The site on this bacterial GNAT-family acetyltransferase posed a mixed chemical problem. Aromatic and aliphatic side chains lay among acids, bases and amides, spread across helices, strands and loops, so a binder had to cover nonpolar surface while accommodating the polar groups beside it. All structures and binding outcomes described here were predicted from models of the complex, and none was measured.

Target sequence: MKETNDSIIIKSAETDEELCGRGYVHCTAWKEAYRGIVCDRYLDTMTVEATTARARQFPENTLVARDKEKVVGFAVYGPSRDEDLTNAGEVVAIYVLSEYYGRKIGYRLMNEAISRLKEYDTIFVWVLEKNERAIRFYQRYGFEFDGCKKEWNLGTPVTIVRMILIDPSRNLC

Starting binder sequence: DDQYEQVKYLREQLPDTFDKIMELSKDPEESKENRLKAEKELYKLIEEKYGKDIAQMVMALYRGEF

Predicted complex (target, then binder):
Amino acid sequence: MKETNDSIIIKSAETDEELCGRGYVHCTAWKEAYRGIVCDRYLDTMTVEATTARARQFPENTLVARDKEKVVGFAVYGPSRDEDLTNAGEVVAIYVLSEYYGRKIGYRLMNEAISRLKEYDTIFVWVLEKNERAIRFYQRYGFEFDGCKKEWNLGTPVTIVRMILIDPSRNLC
Amino acid sequence: DDQYEQVKYLREQLPDTFDKIMELSKDPEESKENRLKAEKELYKLIEEKYGKDIAQMVMALYRGEF
Repeated sequence: MKETNDSIIIKSAETDEELCGRGYVHCTAWKEAYRGIVCDRYLDTMTVEATTARARQFPENTLVARDKEKVVGFAVYGPSRDEDLTNAGEVVAIYVLSEYYGRKIGYRLMNEAISRLKEYDTIFVWVLEKNERAIRFYQRYGFEFDGCKKEWNLGTPVTIVRMILIDPSRNLC
Repeated sequence: DDQYEQVKYLREQLPDTFDKIMELSKDPEESKENRLKAEKELYKLIEEKYGKDIAQMVMALYRGEF
């Protein structure tokens, strides 16, 4: 490591610039993640303007990963939106720009999100069944499939699957 | 008749439509509860006018569910 300032900081989003950065990462990383799963024409329907507007509309419980002033990853977390789980938290979204893969940024974002959700007995995620990279990441972190599935239309039918983490406090040590 | 061009157009209009729904709600604090209601209203408006498939395609990324 030379004289570059490449230290990554994980923090709550506090500024409009950080929310715009979430918007940029959302649009960019989502397209990178879903390439080969859904068609390019569907991917092209998403714009940075739209994801930035979303970030400003719902800024709560947003974590960003920053390389200096550049947001390179984000996570959104909160109470479970699913009614079949009691005392459960959710990691709603987690994305890292592909040029930042392999630097444990996703792990650090997840670790902080889990810390913010430590009051819950379980934490879950929903993930496209065909998103093998994300599933391997969640499995390495400690998530397991719980058997729940939904179908969604992203230009073609896709299946999303739920994965749960039981006793999340063990991952904080 | 091109569903992807329609989805793109609708996504470009979402921020303005959301703001109009919030303006009509007259919630002076713009509470998270009311913002969630506006999101549900957006979904229903798109579903009613364009059908379930278009609504799912438009709203999937907007809701951040994946």

The binder was a 66-residue minibinder with three helices. Each design was made from the reference, meaning the best design up to that point, and compared with it. The starting binder was the first reference.

## Design 1: L36Y

L36Y, when placed in the reference, appeared inconsequential for predicted binding. Binder L36, in the second helix, lay against target F58, and tyrosine kept the same partner. Elsewhere, binder D19 gained a hydrogen bond to target Q57. Either side chain could apparently cover this part of the F58 ring, and the tyrosine hydroxyl found no target partner. The edit was not kept.

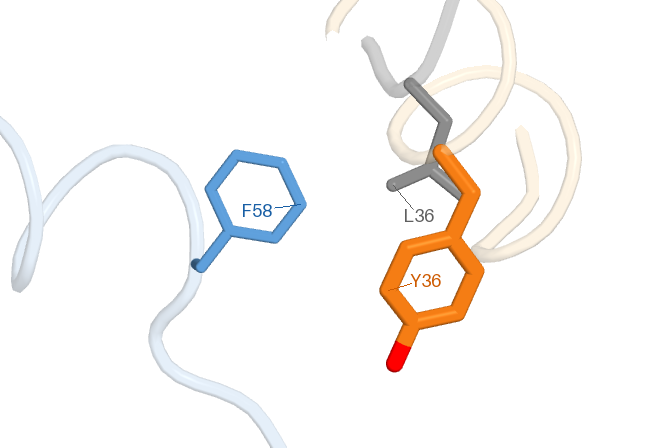
L36Y beside target F58, with the old side chain in gray, the new one in orange and target residues in blue. In every panel, a dashed line is a polar contact in that particular model; the discussion ignores those that don't recur across predictions.

## Design 2: K32H

When K32H was made, the binder was predicted to bind about equally well. K32, in the second helix, had only grazed target F58, E60 and N61. Histidine instead met target P79 and formed a hydrogen bond to the backbone of S80, while binder P15 and F18 lost contact with target A53 and Q57, respectively. The new contacts may have offset those lost, and the reference was unchanged.

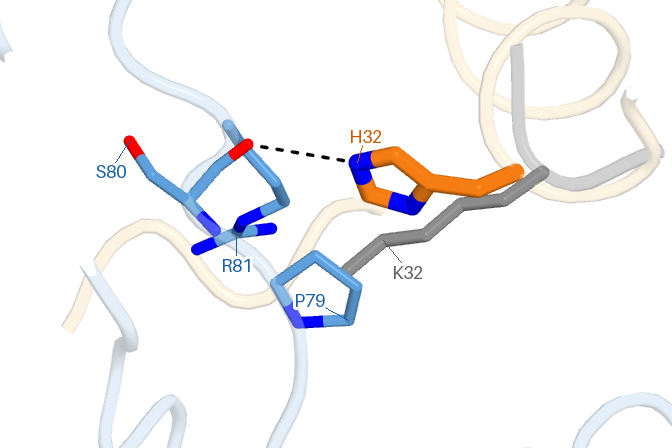
K32H near target P79, S80 and R81, with the old binder laid onto the new pose.

## Design 3: V7I/D53R

With V7I/D53R, the binder's predicted hold on the target loosened greatly. V7, in the first helix, had rested on target T45, and D53, in the third, had been hydrogen-bonded to target N153. The variant could not be placed reliably, so its contacts were unknown. Replacing a short acid with a long base was the more drastic chemical change, but the effect of the added bulk at position 7 could not be separated from it. Both edits were discarded.

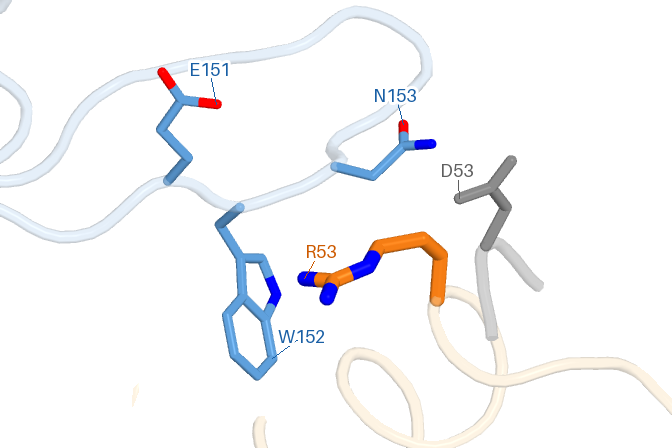
D53R near target E151, W152 and N153, with the variant laid onto the earlier design's pose.

## Design 4: P15I/E65R

Within the binder, the P15I/E65R change greatly increased predicted affinity for the target. P15, in the first helix, had touched target A53. Isoleucine covered both A50 and A53, and its backbone formed a hydrogen bond to target Q57. A branched hydrocarbon suits the small nonpolar patch offered by alanines on a helix, and removing proline also restores a backbone NH.

E65, in the C-terminal loop, had made only marginal contact with the target. Arginine formed salt bridges with target D82 and E90 and lay against R81 and W126. Reversing the charge plausibly suited these acids, although it also brought a positive group near target R81 and K150. Binder D19 gained a hydrogen bond to target Q57 as well. Neither edit could be credited alone, and both were carried forward in the new reference.

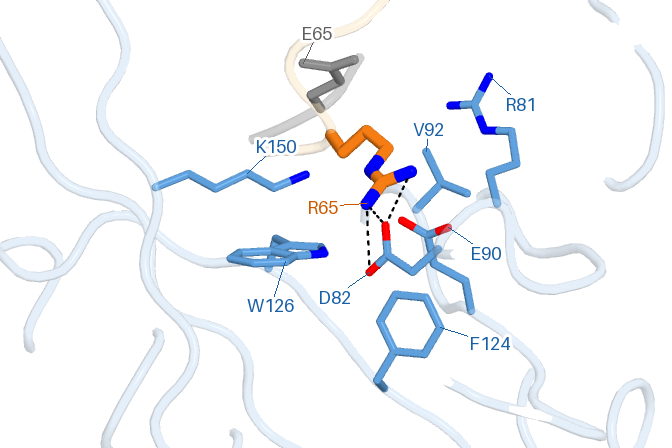
E65R among target R81, D82, E90, W126 and K150.

## Design 5: R11N/F18N

With R11N/F18N, the computed affinity of the binder fell. Both positions were in the first helix. R11 had formed hydrogen bonds to target T45, including its backbone, and touched M46, whereas the shorter asparagine only brushed A50. F18 had covered target Q57 and F58, and asparagine retained only Q57. Binder Y4 and K8 also left target T45. Lost reach at one position and lost nonpolar surface at the other may both have contributed, and the pair was dropped.

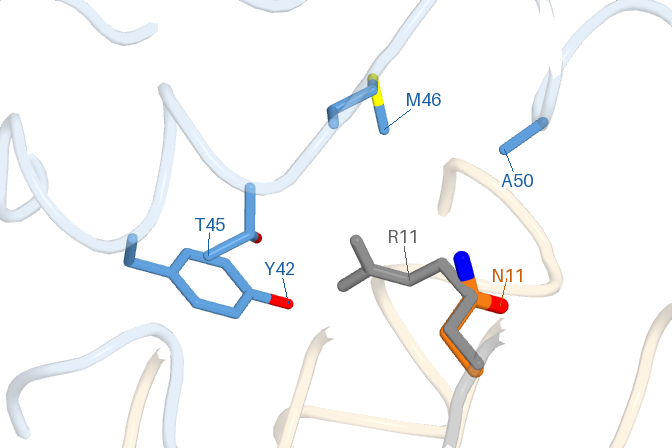
R11N near target Y42, T45, M46 and A50.

## Design 6: R35N/F66M

R35N/F66M, when placed in the reference, appeared strongly unfavorable to predicted binding. R35, in the second helix, had made a salt bridge with target E60, a hydrogen bond to the backbone of Q57 and contact with F58. The terminal F66 had nestled among target Y34, L128, W152, L154 and I160. No dependable model of the new complex emerged. Asparagine lacks the charge and length of arginine, and methionine lacks a flat ring, so either edit could have weakened an anchor. Neither was retained.

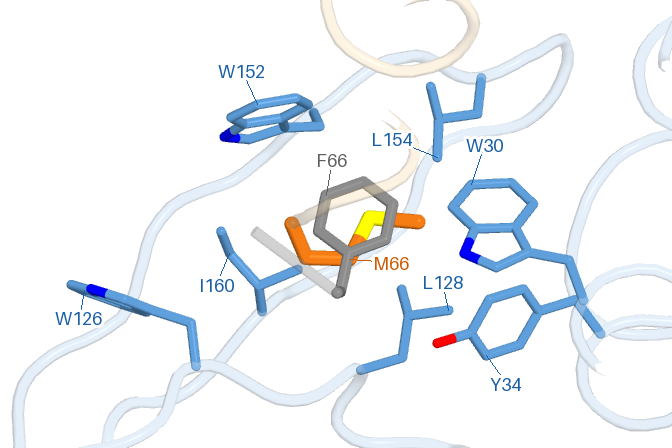
F66M among target Y34, L128, W152, L154 and I160.

## Design 7: D53L/L61I

When D53L/L61I was made, the binder was predicted to bind far worse. Both edits lay in the third helix. Leucine at position 53 could not reproduce the aspartate's hydrogen bond to target N153 and scarcely reached that residue. L61 had touched target M46, A50, T51 and R54, but isoleucine kept only M46. Branching nearer the backbone may have suited this recess poorly, although the two edits could not be disentangled. Contacts from the other helices to target Q57 and E60 also receded, and the reference stood.

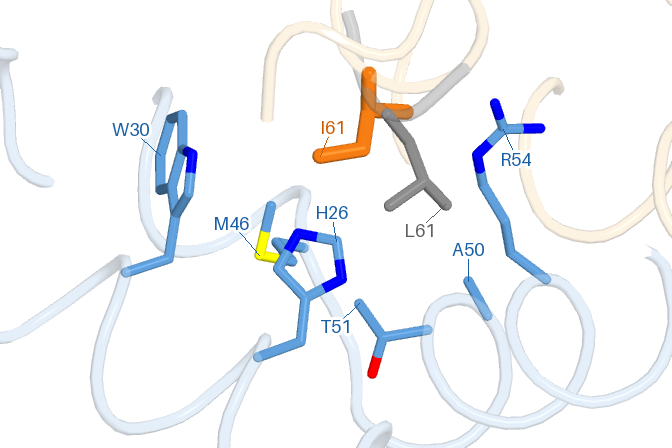
L61I near target M46, A50, T51 and R54.

## Design 8: A60N

With A60N, the modeled hold on the target loosened. A60, in the third helix, sat at the edge of contact with target Y42, W152 and L154. Asparagine reached L154, but binder Q56 lost its backbone hydrogen bond to target W152, F66 lost contact with the same tryptophan, and Y62 lost its hydrogen bond to target Q57. In this reference, the larger polar group may have disturbed its neighbors while offering little to a nonpolar surface. Alanine was retained.

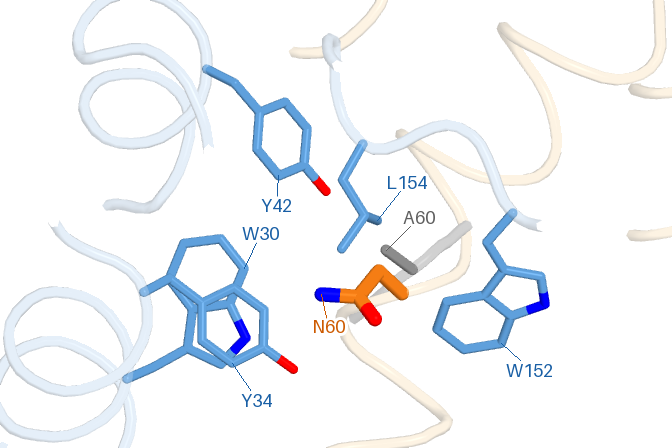
A60N near target Y42, W152 and L154.

## Design 9: I15Q/K32R

Within the binder, the I15Q/K32R change decreased predicted affinity. Glutamine at position 15 preserved the contact with target A53 and the backbone hydrogen bond to Q57, but gave up A50. Arginine at position 32 lay against target E60, as lysine had. The visible difference thus pointed to poorer nonpolar coverage of the alanine patch, though an effect of K32R was not excluded. Neither edit was carried forward.

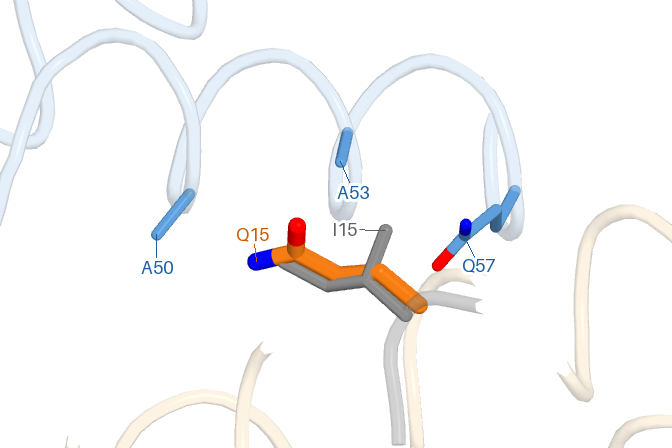
I15Q near target A50, A53 and Q57.

## Design 10: R35V

With R35V, the predicted affinity for the target fell. Valine still touched target F58 but could form neither the salt bridge with E60 nor the hydrogen bond to the backbone of Q57. Farther away, binder L61 lost target A50 and T51. This single edit suggested that nonpolar contact was insufficient at position 35 and that the long, charged side chain mattered, in keeping with the earlier design containing R35N. Arginine stayed.

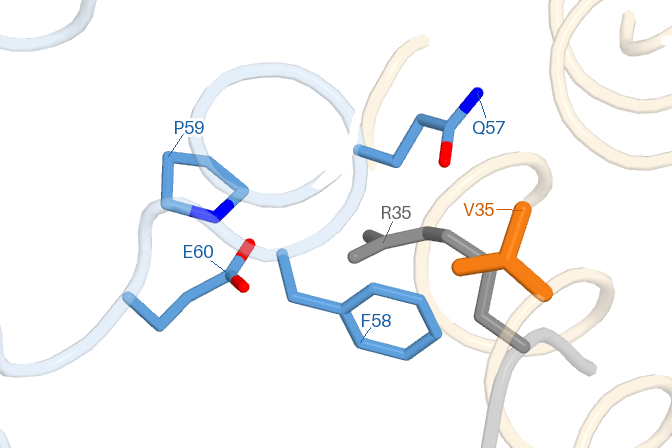
R35V beside target Q57, F58, P59 and E60.

## Design 11: F18L

F18L, when placed in the reference, seemed to have little bearing on predicted binding. Leucine kept the contact with target Q57 and lost that with F58, while binder L61 shifted from target A50 toward Y42 and T45. The aromatic pairing with F58 therefore appeared dispensable. Because asparagine had lost the same contact, that loss alone was unlikely to explain the R11N/F18N result. The edit was not adopted.

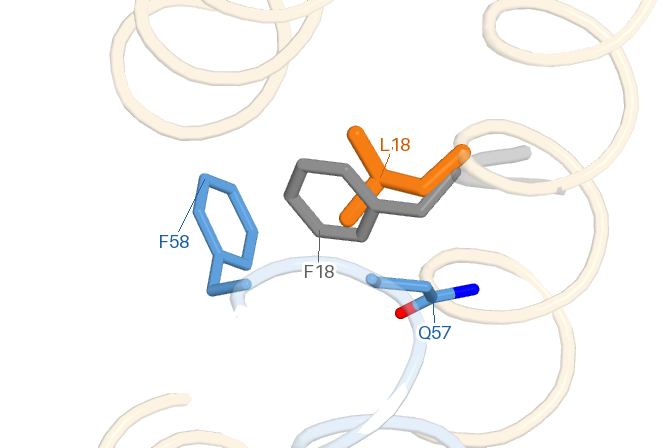
F18L beside target Q57 and F58.

## Design 12: K8A/A60L

When K8A/A60L was made, the binder was expected to bind far worse. Alanine at position 8, in the first helix, gave up the lysine's contact with target T45. Leucine at position 60 reached target W30, W152 and L154, an apparently good chemical match, yet binder Q56 lost its backbone hydrogen bond to W152 and L61 lost target M46. The added bulk may have displaced the third helix, but this design did not isolate the cause. Both edits were set aside.

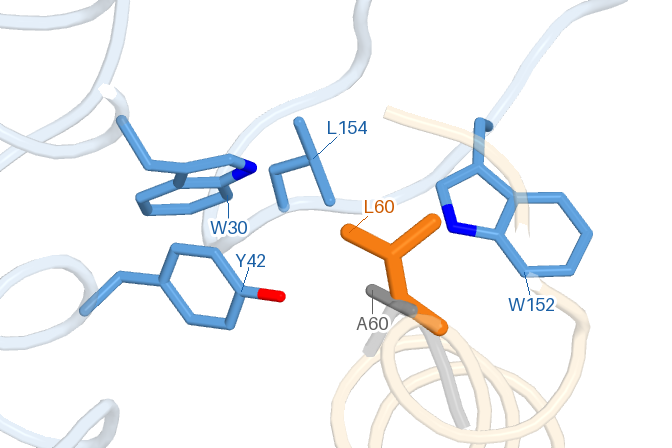
A60L among target W30, Y42, W152 and L154.

## Design 13: M57L

With M57L, the predicted hold on the target was essentially unchanged. M57, in the third helix, had spanned target Y42, N153, L154 and G155. Leucine retained the nonpolar partners Y42 and L154, and binder Q3, V7 and L61 gained contacts with Y42, which may have compensated. The hydrogen bonds from binder D53 to target N153 and from Q56 to target W152 both disappeared without net cost, so neither seemed indispensable. Methionine remained in the reference.

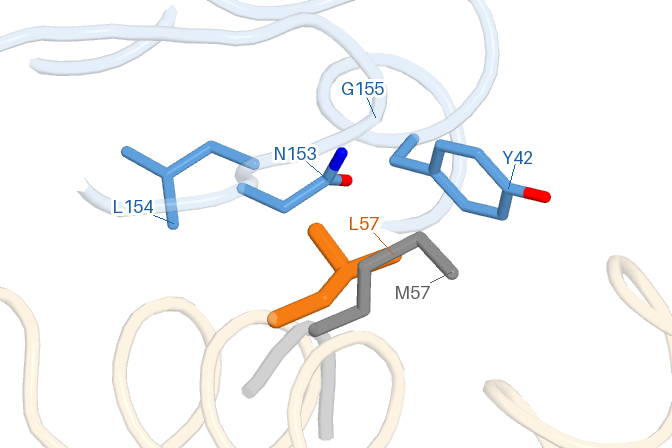
M57L near target Y42, N153, L154 and G155.

## Design 14: K32R/A60K

Within the binder, the K32R/A60K change sharply decreased computed affinity. Position 32 again kept its contact with target E60. Lysine at position 60 met target W152, while binder Q56 lost its backbone hydrogen bond to W152 and its contact with N153, and L61 lost target A50. A long, charged side chain was plausibly a poor fit for this largely nonpolar space, although K32R had not been tested alone. The pair was not kept.

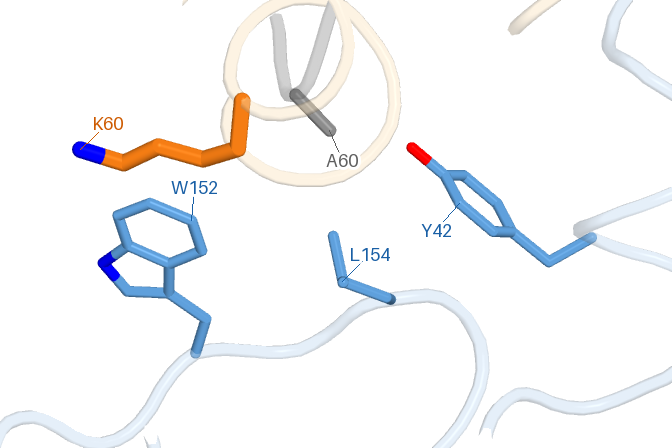
A60K near target Y42, W152 and L154.

## Design 15: D1N

With D1N, the predicted affinity stayed about where it was. The N-terminal aspartate had made only glancing contact with target R41, and asparagine had no persistent partner. The charge at this peripheral position apparently contributed little, and the reference was unchanged.

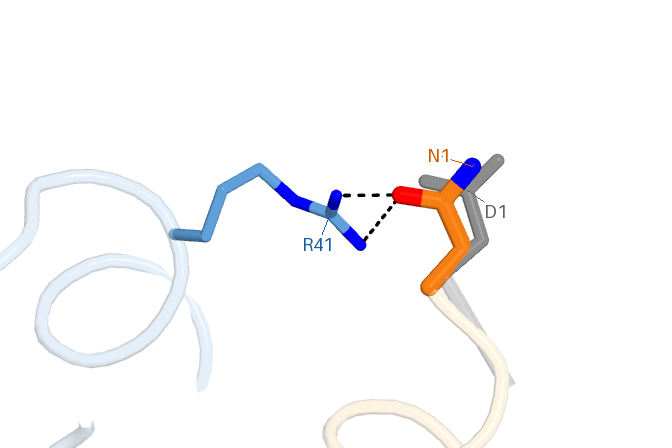
D1N near target R41.

## Design 16: M59E

M59E, when placed in the reference, appeared favorable to predicted binding. M59, in the third helix, had made no lasting contact with the target, whereas glutamate lay against target W152. Binder R11 also gained target A50, and L61 gained T45 and a backbone hydrogen bond to Y42. No salt bridge was seen for the glutamate, so the contacts did not explain why an acid should help. Added coverage of the tryptophan was one possibility. This design became the reference.

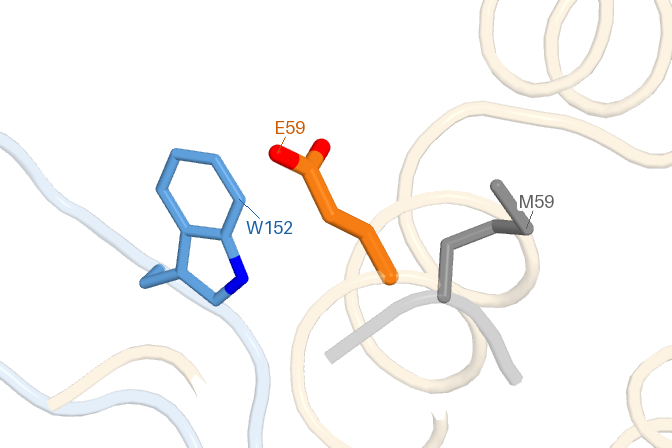
M59E beside target W152.

## Design 17: K8A

When K8A was made alone, the binder was predicted to bind about equally well. Position 8 again lost target T45, while binder Y4 gained contact with target G155. The lysine thus seemed dispensable, which pointed to A60L as the likelier cause of the K8A/A60L result, with the caveat that the reference had since changed. The edit was not carried forward.

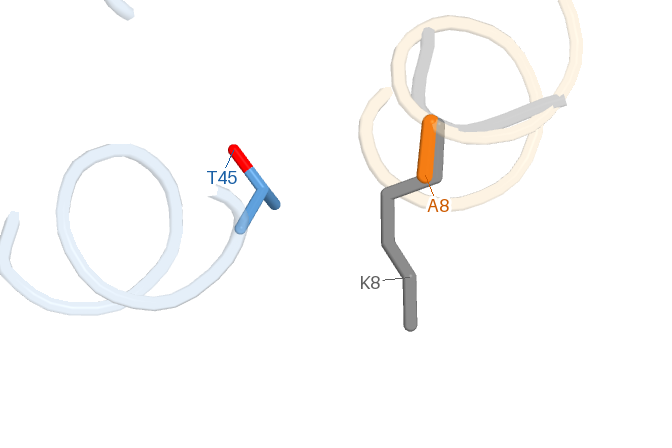
K8A beside target T45.

## Design 18: A60N

With A60N, now alongside E59, the modeled hold on the target was about the same. Asparagine again touched target L154, but this time the neighboring contacts with target W152 and Q57 survived. The cost of asparagine evidently depended on its surroundings. E59 may have helped to steady the helix against W152, though the contacts did not establish this. Alanine was again retained.

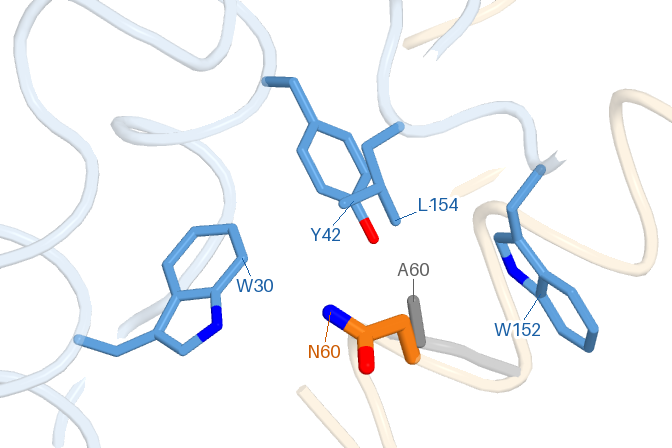
A60N in the M59E background, near target W30, Y42, W152 and L154.

## Design 19: Q3K

Within the binder, the Q3K change did not appreciably alter predicted affinity. Q3, in the first helix, had only skimmed target G155, and lysine formed a hydrogen bond to the backbone of that residue. Such a bond at the rim of an interface competes with water, which may explain the lack of benefit. The edit was not adopted.

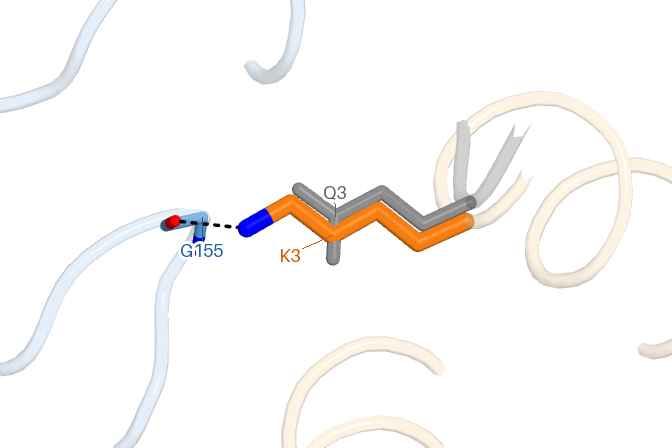
Q3K beside target G155.

## The resulting binder

The best design overall was design 16, which carried P15I/M59E/E65R. It was predicted to bind far better than the starting binder, and its interface was modeled with confidence.

Final binder sequence: DDQYEQVKYLREQLIDTFDKIMELSKDPEESKENRLKAEKELYKLIEEKYGKDIAQMVEALYRGRF

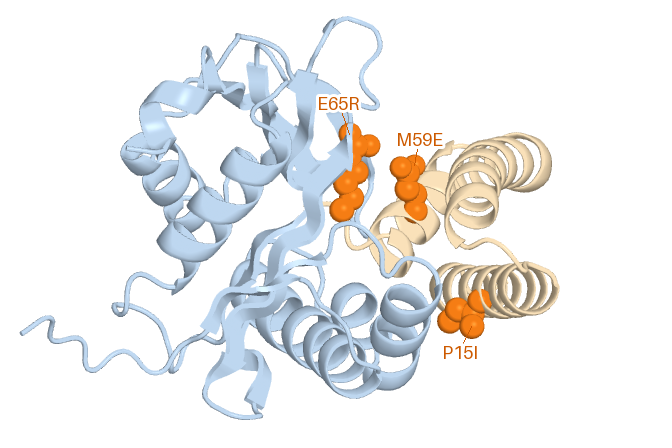
The whole final complex, with the target in pale blue, the binder in pale orange and the side chains that differ from the start as orange spheres.

## What the target required

The predictions favored a nonpolar side chain at binder position 15, covering target A50 and A53, and arginine at position 35, reaching target E60 and the backbone of Q57. Glutamate was favored over methionine at position 59, beside target W152. Arginine at position 65 was supported less firmly, since it was introduced together with I15 and its salt bridges were not among the contacts of the final model.

The predictions also supported keeping a long hydrogen-bond donor at binder position 11 near target T45, aspartate at 53 near N153, leucine at 61 against M46, and a phenylalanine ring at 66 among W126, L128, W152 and I160, although each was changed only as part of a pair. Positions 18, 36 and 57 accepted the hydrophobic alternatives tried, and positions 1, 3, 8 and 32 tolerated single edits without predicted gain.

Position 60 was best left small, as asparagine was neutral at best and designs with leucine or lysine there were predicted to bind far worse. Overall, the predictions favored close nonpolar fit supported by long polar side chains, and argued against shortening the arginines at 11 and 35 or crowding the third helix against target W152 and L154.